# Mutating a nanobody against the molybdopterin synthase sulfur carrier subunit

The target is the molybdopterin synthase sulfur carrier subunit.

Target sequence: MQQSIQIKIESFGAIEKLLPQNLSIVCPANILVKDVLDQIVTLHPECTQAMEKCACAIEDNVITRQSALNQPCTLVLLSPVAGG

Starting nanobody, numbered sequentially along the chain: QVQLVESGGALVQPGGSLRLSCAASGFISNIKGMRWYRQAPGKEREWVAGISVESGSTSYEDSVKGRFTISRDDARNTVYLQMNSLKPEDTAVYYCAAIVSDPDDPNTYYNYWGQGTQVTVSS

The predicted pose of the binder on its target:
Amino acid sequence: MQQSIQIKIESFGAIEKLLPQNLSIVCPANILVKDVLDQIVTLHPECTQAMEKCACAIEDNVITRQSALNQPCTLVLLSPVAGG
Amino acid sequence: QVQLVESGGALVQPGGSLRLSCAASGFISNIKGMRWYRQAPGKEREWVAGISVESGSTSYEDSVKGRFTISRDDARNTVYLQMNSLKPEDTAVYYCAAIVSDPDDPNTYYNYWGQGTQVTVSS
Repeated sequence: MQQSIQIKIESFGAIEKLLPQNLSIVCPANILVKDVLDQIVTLHPECTQAMEKCACAIEDNVITRQSALNQPCTLVLLSPVAGG
Repeated sequence: QVQLVESGGALVQPGGSLRLSCAASGFISNIKGMRWYRQAPGKEREWVAGISVESGSTSYEDSVKGRFTISRDDARNTVYLQMNSLKPEDTAVYYCAAIVSDPDDPNTYYNYWGQGTQVTVSS
């Protein structure tokens, strides 16, 4: 049985103007970050290219798109990426 | 609250074509996006294509660009996946998914999934 978790999206940089404030997605636990990003792209296709260039972070820690999310959190999208 | 029913999966030869359908029912007024995913045996489910309900904009996974087309019939609340030039690596169960806004909190979105339809590409 999968439990649902709420993932709040915050965005900074170029992608910020392409996404609404207070965006939140309710997903099954252990969802991959990449699947969350795919949902955002479906909702806002204009962000596709900016999304490809974003770094992802939780609580100021950079994470990969293959990372799994298993508790409610704020996923931060950063464009541009330091060191990238 | 939203039900999705896929159809159109079949056995086809390499190079063939199929058209998948996904009919949406229930509280469909808040559907904001429709997507196709696929899952091959022993692999993770992967996104294939998506379409924005409001804008009609489409997006595709790289390996299917130029071969697959997602489209939507607004009057029937149905989304399609036209698959051309099929390859054995396209063999999978194809799932339709909907992204639905919460009517009481429109900045919150929920996911609904269909049961899947089998596509097999084999000579």

All structures and binding changes here are predictions from a computational model, and none is measured.

## Variant 1

The binder receives S52D and S59D in CDR2. Ser52 rests against target Pro45, while Ser59 has no consistent partner. Do these mutations do anything to binding?

Result: Yes, they are predicted to weaken it, so the starting design remains the parent sequence. The model cannot place this variant reliably. Repulsion between the added carboxylates and a surface carrying target Asp38 is one possible cause, but neither mutation can be singled out.

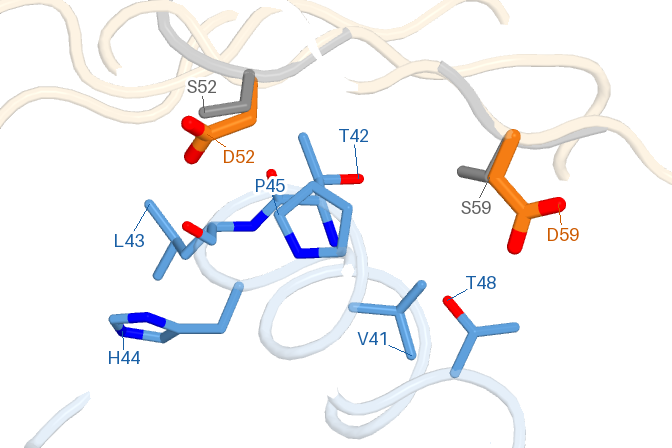
S52D and S59D overlaid on the parent's pose near target Val41, Thr42 and Pro45, with old side chains grey, new ones orange and target residues blue. Here and below, any dashes link polar atoms that lie close in one sampled model; the text follows the consensus of the predictions, so the two can differ.

## Variant 2

S101E replaces a CDR3 serine that makes no lasting contact with the target. True or false: this variant would outperform the parent sequence.

Result: True, it is predicted to bind better, and S101E is carried forward. Glu101 also lacks a steady partner, but binder Thr108 now lies against target Ser24, and binder Tyr109 against target Ile25. The benefit may be indirect, through the way CDR3 settles.

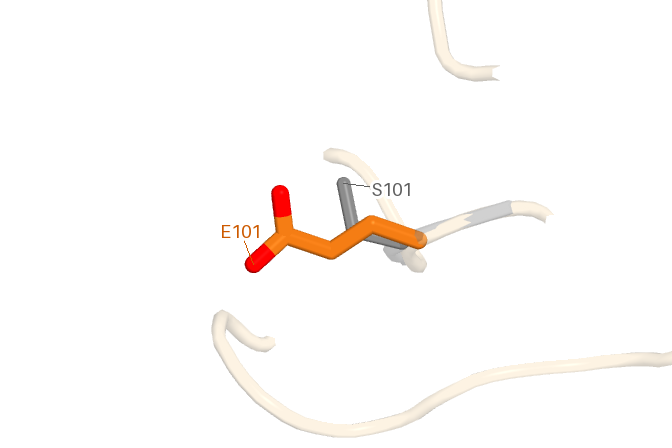
S101E, with no target residue near enough to show.

## Variant 3

N107S and Y109F alter CDR3 where it pairs with a target strand. Binder Asn107 touches target Pro20 and hydrogen-bonds to Ser24, backbone to backbone. Binder Tyr109 bonds likewise to target Ser24 and Val26, and contacts Leu23, Ile25 and Leu43. How would you characterise the impact on the bound state?

Result: The modelled bound state is destabilised, and the parent sequence stands. The backbone pairing survives, but Ser107 trades target Pro20 for contact and a hydrogen bond with Asn22, and Phe109 loses target Ile25. Side-chain fit therefore seems to matter here, though either mutation could be responsible.

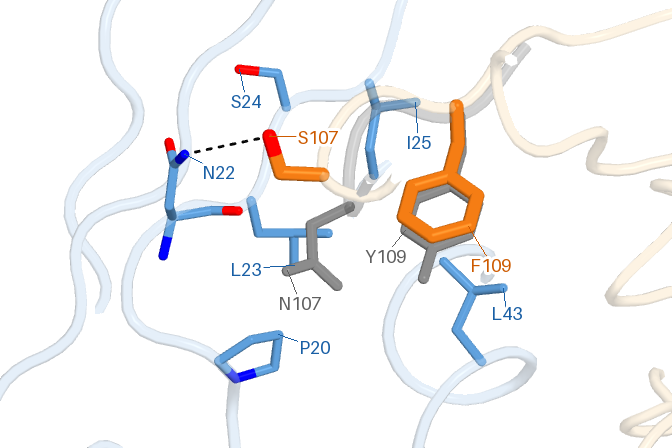
N107S and Y109F beside target Pro20, Asn22 to Ile25, and Leu43.

## Variant 4

I99V shortens CDR3 residue Ile99, which sits against Gln39, Thr42 and Leu43 on a target helix. Should this be considered a gain-of-binding variant?

Result: No, it suffers a large predicted loss and is dropped. No dependable binding geometry emerges. Valine is only one carbon smaller, which suggests that this position needs enough reach to meet the helix.

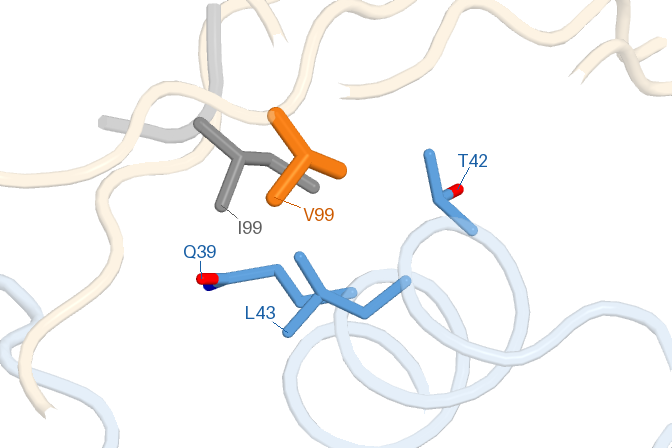
I99V opposite target Gln39, Thr42 and Leu43.

## Variant 5

I99W and P106L come together in CDR3. Binder Ile99 contacts target Gln39, Thr42 and Leu43, while binder Pro106 only grazes target Asn22. Do the mutations weaken the interaction?

Result: Yes, the computed interaction weakens, and neither is kept. Trp99 meets the same helix residues, and Leu106 still just brushes Asn22. Elsewhere, binder Arg35 and Tyr109 lose target Gln39 and Ile25 respectively, while binder Asn107 and Asn111 gain target Leu23 and Cys27. Binder Thr108 switches from packing to hydrogen bonding with target Ser24. The bulky indole may force a poorer fit, but this pair does not isolate it.

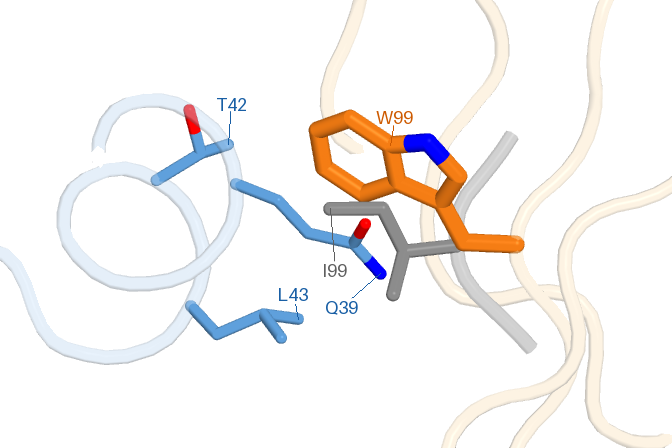
I99W facing target Gln39, Thr42 and Leu43.

## Variant 6

E54G and S59R change CDR2 residues Glu54 and Ser59, neither of which steadily engages the target. How is the thermodynamic favourability of binding affected?

Result: It is predicted to go up, and both mutations join S101E in the parent sequence. Arg59 reaches target Val41, while Gly54 has no regular partner. Binder Ser52 gains a hydrogen bond to the backbone of target Thr42, binder Thr108 exchanges packing for a hydrogen bond with target Ser24, and binder Tyr109 loses target Ile25.

Arginine's length may extend the interface, and removing an acid while adding a base may suit a helix bearing target Asp35 and Asp38. The credit belongs to the pair.

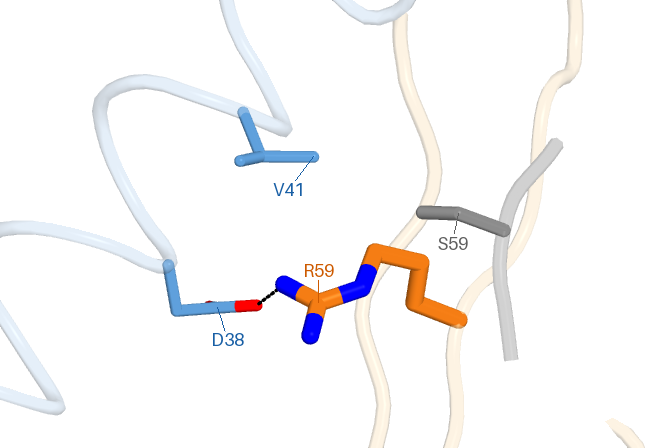
S59R near target Asp38 and Val41.

## Variant 7

T108D puts a charge in place of binder Thr108, which hydrogen-bonds to target Ser24. Does it do anything to binding at all?

Result: Not really, it is predicted to be neutral and is not adopted. Asp108 keeps the bond to Ser24, which may be why it is tolerated. Binder Asn107 and Tyr109 pick up target Leu23 and Ile25 respectively, and binder Asn111 gains a hydrogen bond to the backbone of target Val26. These extra contacts bring no clear advantage.

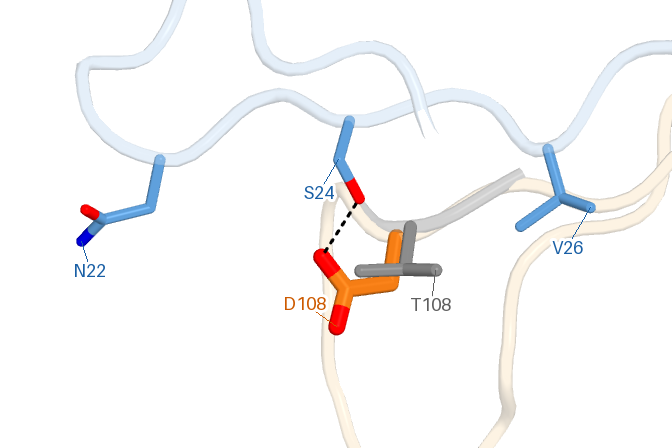
T108D alongside target Asn22, Ser24 and Val26.

## Variant 8

R35L in CDR1 accompanies S52N in CDR2. Binder Arg35 forms a salt bridge with target Asp35 and leans on Gln39, while binder Ser52 bonds to the backbone of target Thr42. True or false: this variant would outperform the parent sequence.

Result: False, the two are predicted to roughly tie, so the parent stays. Leu35 gives up the salt bridge but contacts target Gln39 and Thr42. Asn52 hydrogen-bonds to the backbone of target Thr42 and Leu43. Either the salt bridge contributes little or the new contacts offset its loss.

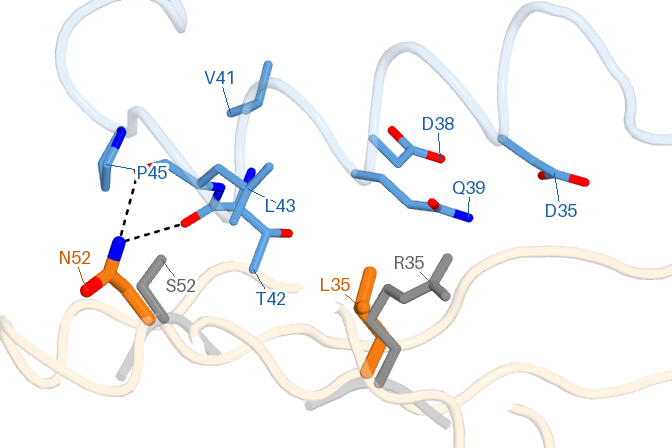
R35L and S52N near target Asp35, Gln39, Thr42 and Leu43.

## Variant 9

S52Y places an aromatic ring where binder Ser52 hydrogen-bonds to the backbone of target Thr42. How would you characterise its impact on the bound state?

Result: The modelled bound state is greatly destabilised, and Ser52 is retained. Tyr52 finds no stable contact, and binder Ser57 comes away from target Pro45. The ring is probably too large to let CDR2 approach the target backbone closely.

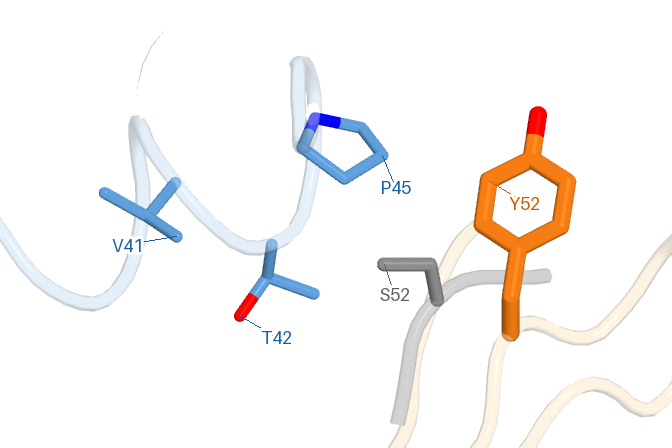
S52Y beside target Val41, Thr42 and Pro45.

## Variant 10

S57D changes the CDR2 serine lying against target Pro45, and T108S trims the CDR3 threonine bonded to target Ser24. Should this be considered a gain-of-binding variant?

Result: No, predicted binding is about the same, and the parent sequence is unchanged. Asp57 still meets Pro45, Ser108 still bonds to Ser24, and binder Tyr109 regains target Ile25. Both replacements appear able to do their predecessors' jobs.

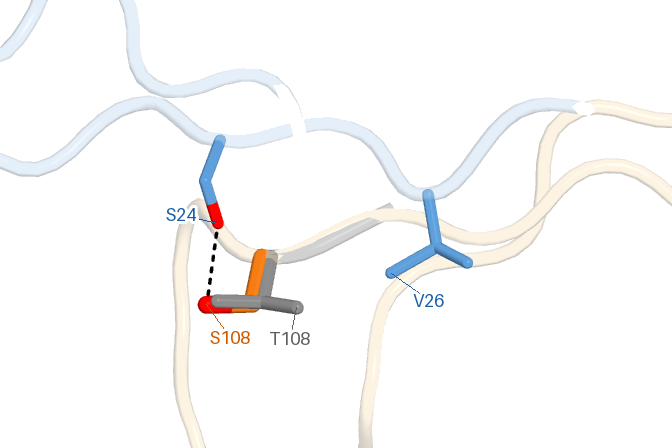
T108S next to target Ser24 and Val26.

## Variant 11

T108Q substitutes a longer amide side chain for binder Thr108, the hydrogen-bond partner of target Ser24. Does it weaken the interaction?

Result: No, the computed interaction is essentially unaffected, and Thr108 stays. Gln108 loses the hydrogen bond and only skims target Gln6 and Ser24, while binder Tyr109 recovers target Ile25. Since aspartate and serine are also tolerated, this side chain probably contributes little.

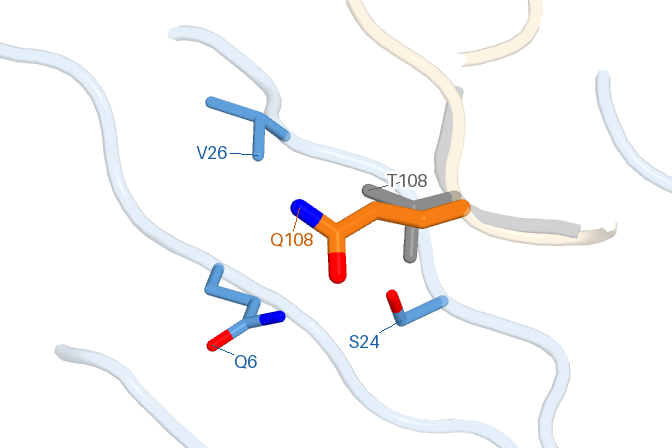
T108Q near target Gln6, Ser24 and Val26.

## Variant 12

K32Y replaces a CDR1 lysine that lightly touches target Thr42 and Leu43. R59S restores serine where binder Arg59 contacts target Val41. How is the thermodynamic favourability of binding affected?

Result: It is predicted to fall sharply, and both mutations are discarded. The model settles on no trustworthy arrangement. Losing the Val41 contact may contribute, but earlier parents dock with Ser59, so exchanging a flexible, positive lysine for a bulky ring may also matter.

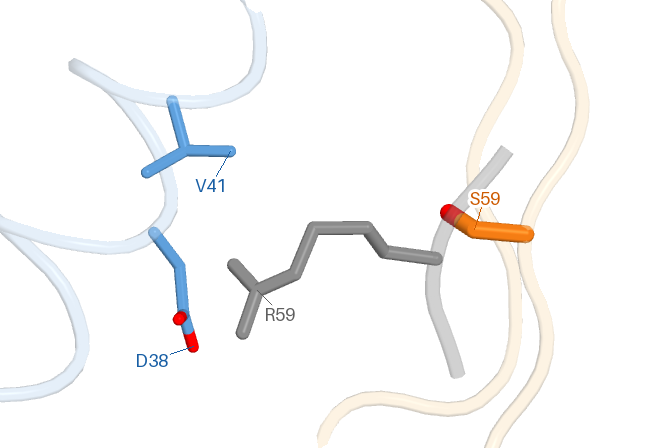
R59S opposite target Asp38 and Val41.

## Variant 13

P106L now appears alone, replacing the CDR3 proline that sits at the edge of contact with target Asn22. Does it do anything to binding?

Result: Not really, the prediction is neutral, and Pro106 remains. Leu106 is just as marginal a neighbour of Asn22. This points to I99W as the likelier cause of the loss in variant 5, although the parent sequence has changed since then.

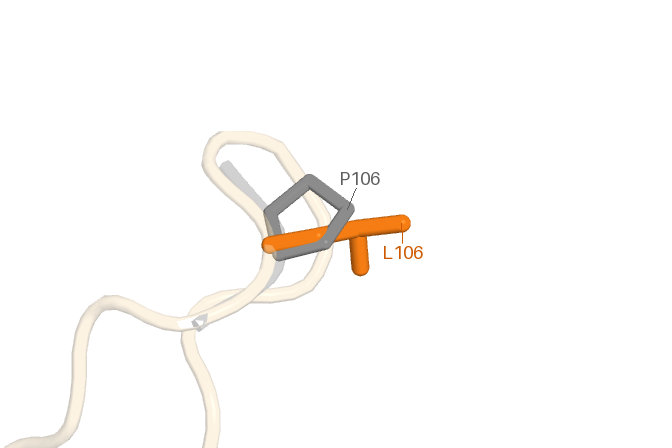
P106L, with no target residue close enough to be drawn.

## Variant 14

I51P changes a CDR2 isoleucine that scarcely reaches target Thr42, and Y110S shrinks a CDR3 tyrosine resting on target Val26. True or false: this variant would outperform the parent sequence.

Result: False, it is expected to bind far more weakly and is set aside. Pro51 has no persistent contact, and Ser110 hardly meets Val26. Binder Ser52, Ser57 and Arg59 lose their respective interactions with target Thr42, Pro45 and Val41. Proline restricts the backbone and lacks an amide hydrogen, so it may distort CDR2, while serine offers valine little hydrophobic surface. The two effects cannot be separated.

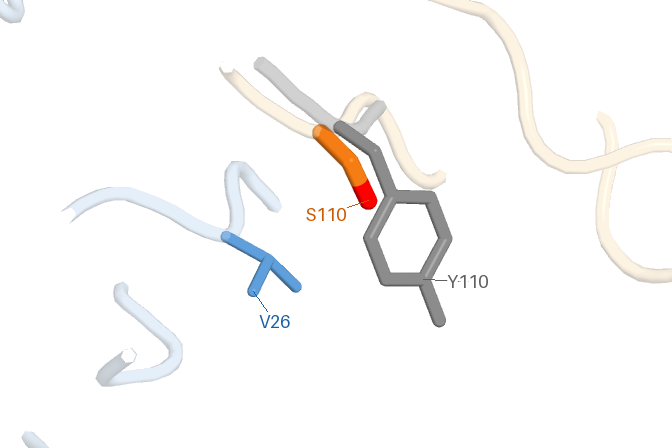
Y110S beside target Val26.

## Variant 15

I99L moves the branch point of binder Ile99, which contacts target Gln39, Thr42 and Leu43. How would you characterise its impact on the bound state?

Result: The modelled bound state is stabilised, and I99L enters the parent sequence. Leu99 keeps the same partners. The backbone of binder Pro106 gains a hydrogen bond to target Asn22, and binder Asn111 gains one to the backbone of target Val26. Leucine has the reach that valine lacks without tryptophan's bulk, and its shape may let CDR3 seat better.

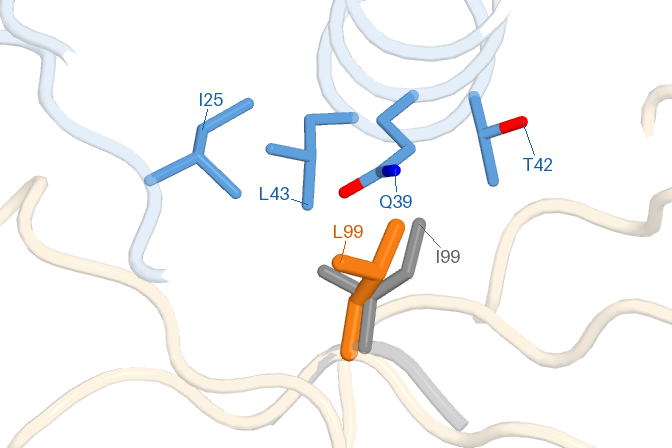
I99L among target Ile25, Gln39, Thr42 and Leu43.

## Variant 16

R59S is paired with N107T. Binder Arg59 lies against target Val41. Binder Asn107 contacts target Pro20 and Asn22, hydrogen-bonds to Asn22, and pairs its backbone with that of Ser24. Should this be considered a gain-of-binding variant?

Result: No, it is predicted to lose binding, and the parent sequence is kept. Ser59 no longer reaches Val41. Thr107 retains the backbone pairing and touches Asn22, but loses Pro20 and the hydrogen bond to Asn22. Binder Pro106 and Thr108 also lose their hydrogen bonds, although Thr108 now rests on target Ser24 and binder Arg35 on target Thr42. Both shortened side chains plausibly contribute, but neither is tested alone.

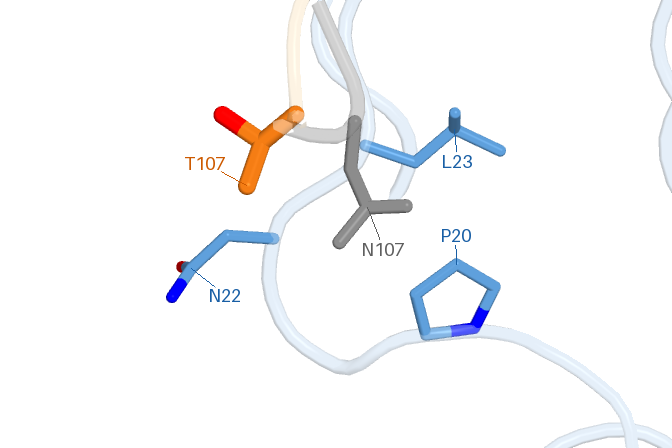
N107T near target Pro20, Asn22 and Leu23.

## What this target wants from a binder

The best design is variant 15, which carries E54G, S59R, I99L and S101E. It is predicted to bind far better than the starting nanobody, through a confidently modelled interface.

Final sequence: QVQLVESGGALVQPGGSLRLSCAASGFISNIKGMRWYRQAPGKEREWVAGISVGSGSTRYEDSVKGRFTISRDDARNTVYLQMNSLKPEDTAVYYCAALVEDPDDPNTYYNYWGQGTQVTVSS

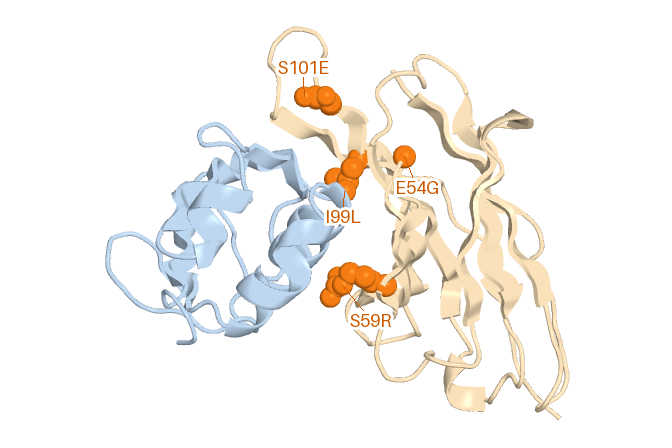
The final complex, with the target pale blue, the binder pale orange and the side chains changed from the start as orange spheres.

The predictions favour a binder that grips a target strand and the neighbouring helix together. Along the strand, binder Asn107, Tyr109 and Asn111 pair with the backbone of target Ser24 and Val26. Asparagine at 107 also reaches target Pro20 and Asn22, while the tyrosines at 109 and 110 cover target Leu23, Leu43 and Val26. These side-chain preferences rest on paired mutations.

Against the helix, the clearest preference is for a medium-sized aliphatic residue at binder position 99, with leucine the best tried. The predictions also favour a small, neutral hydrogen-bonding residue at 52 and, on paired evidence, arginine at 59 with glycine at 54. Glutamate at 101 helps without steady contact. Binder Arg35 and Tyr37 meet target Asp35, and framework Trp47 and Trp113 cover target Asp38 and Pro28, though the salt bridge from Arg35 appears replaceable and the framework residues are untested.

Binder positions 57, 106 and 108 tolerate the substitutions tried without predicted gain. The predictions argue against valine at 99 and tyrosine at 52. Less certainly, because they come in pairs, they disfavour tryptophan at 99, aspartates at 52 and 59, proline at 51, tyrosine at 32, phenylalanine at 109, and shorter side chains at 59, 107 and 110.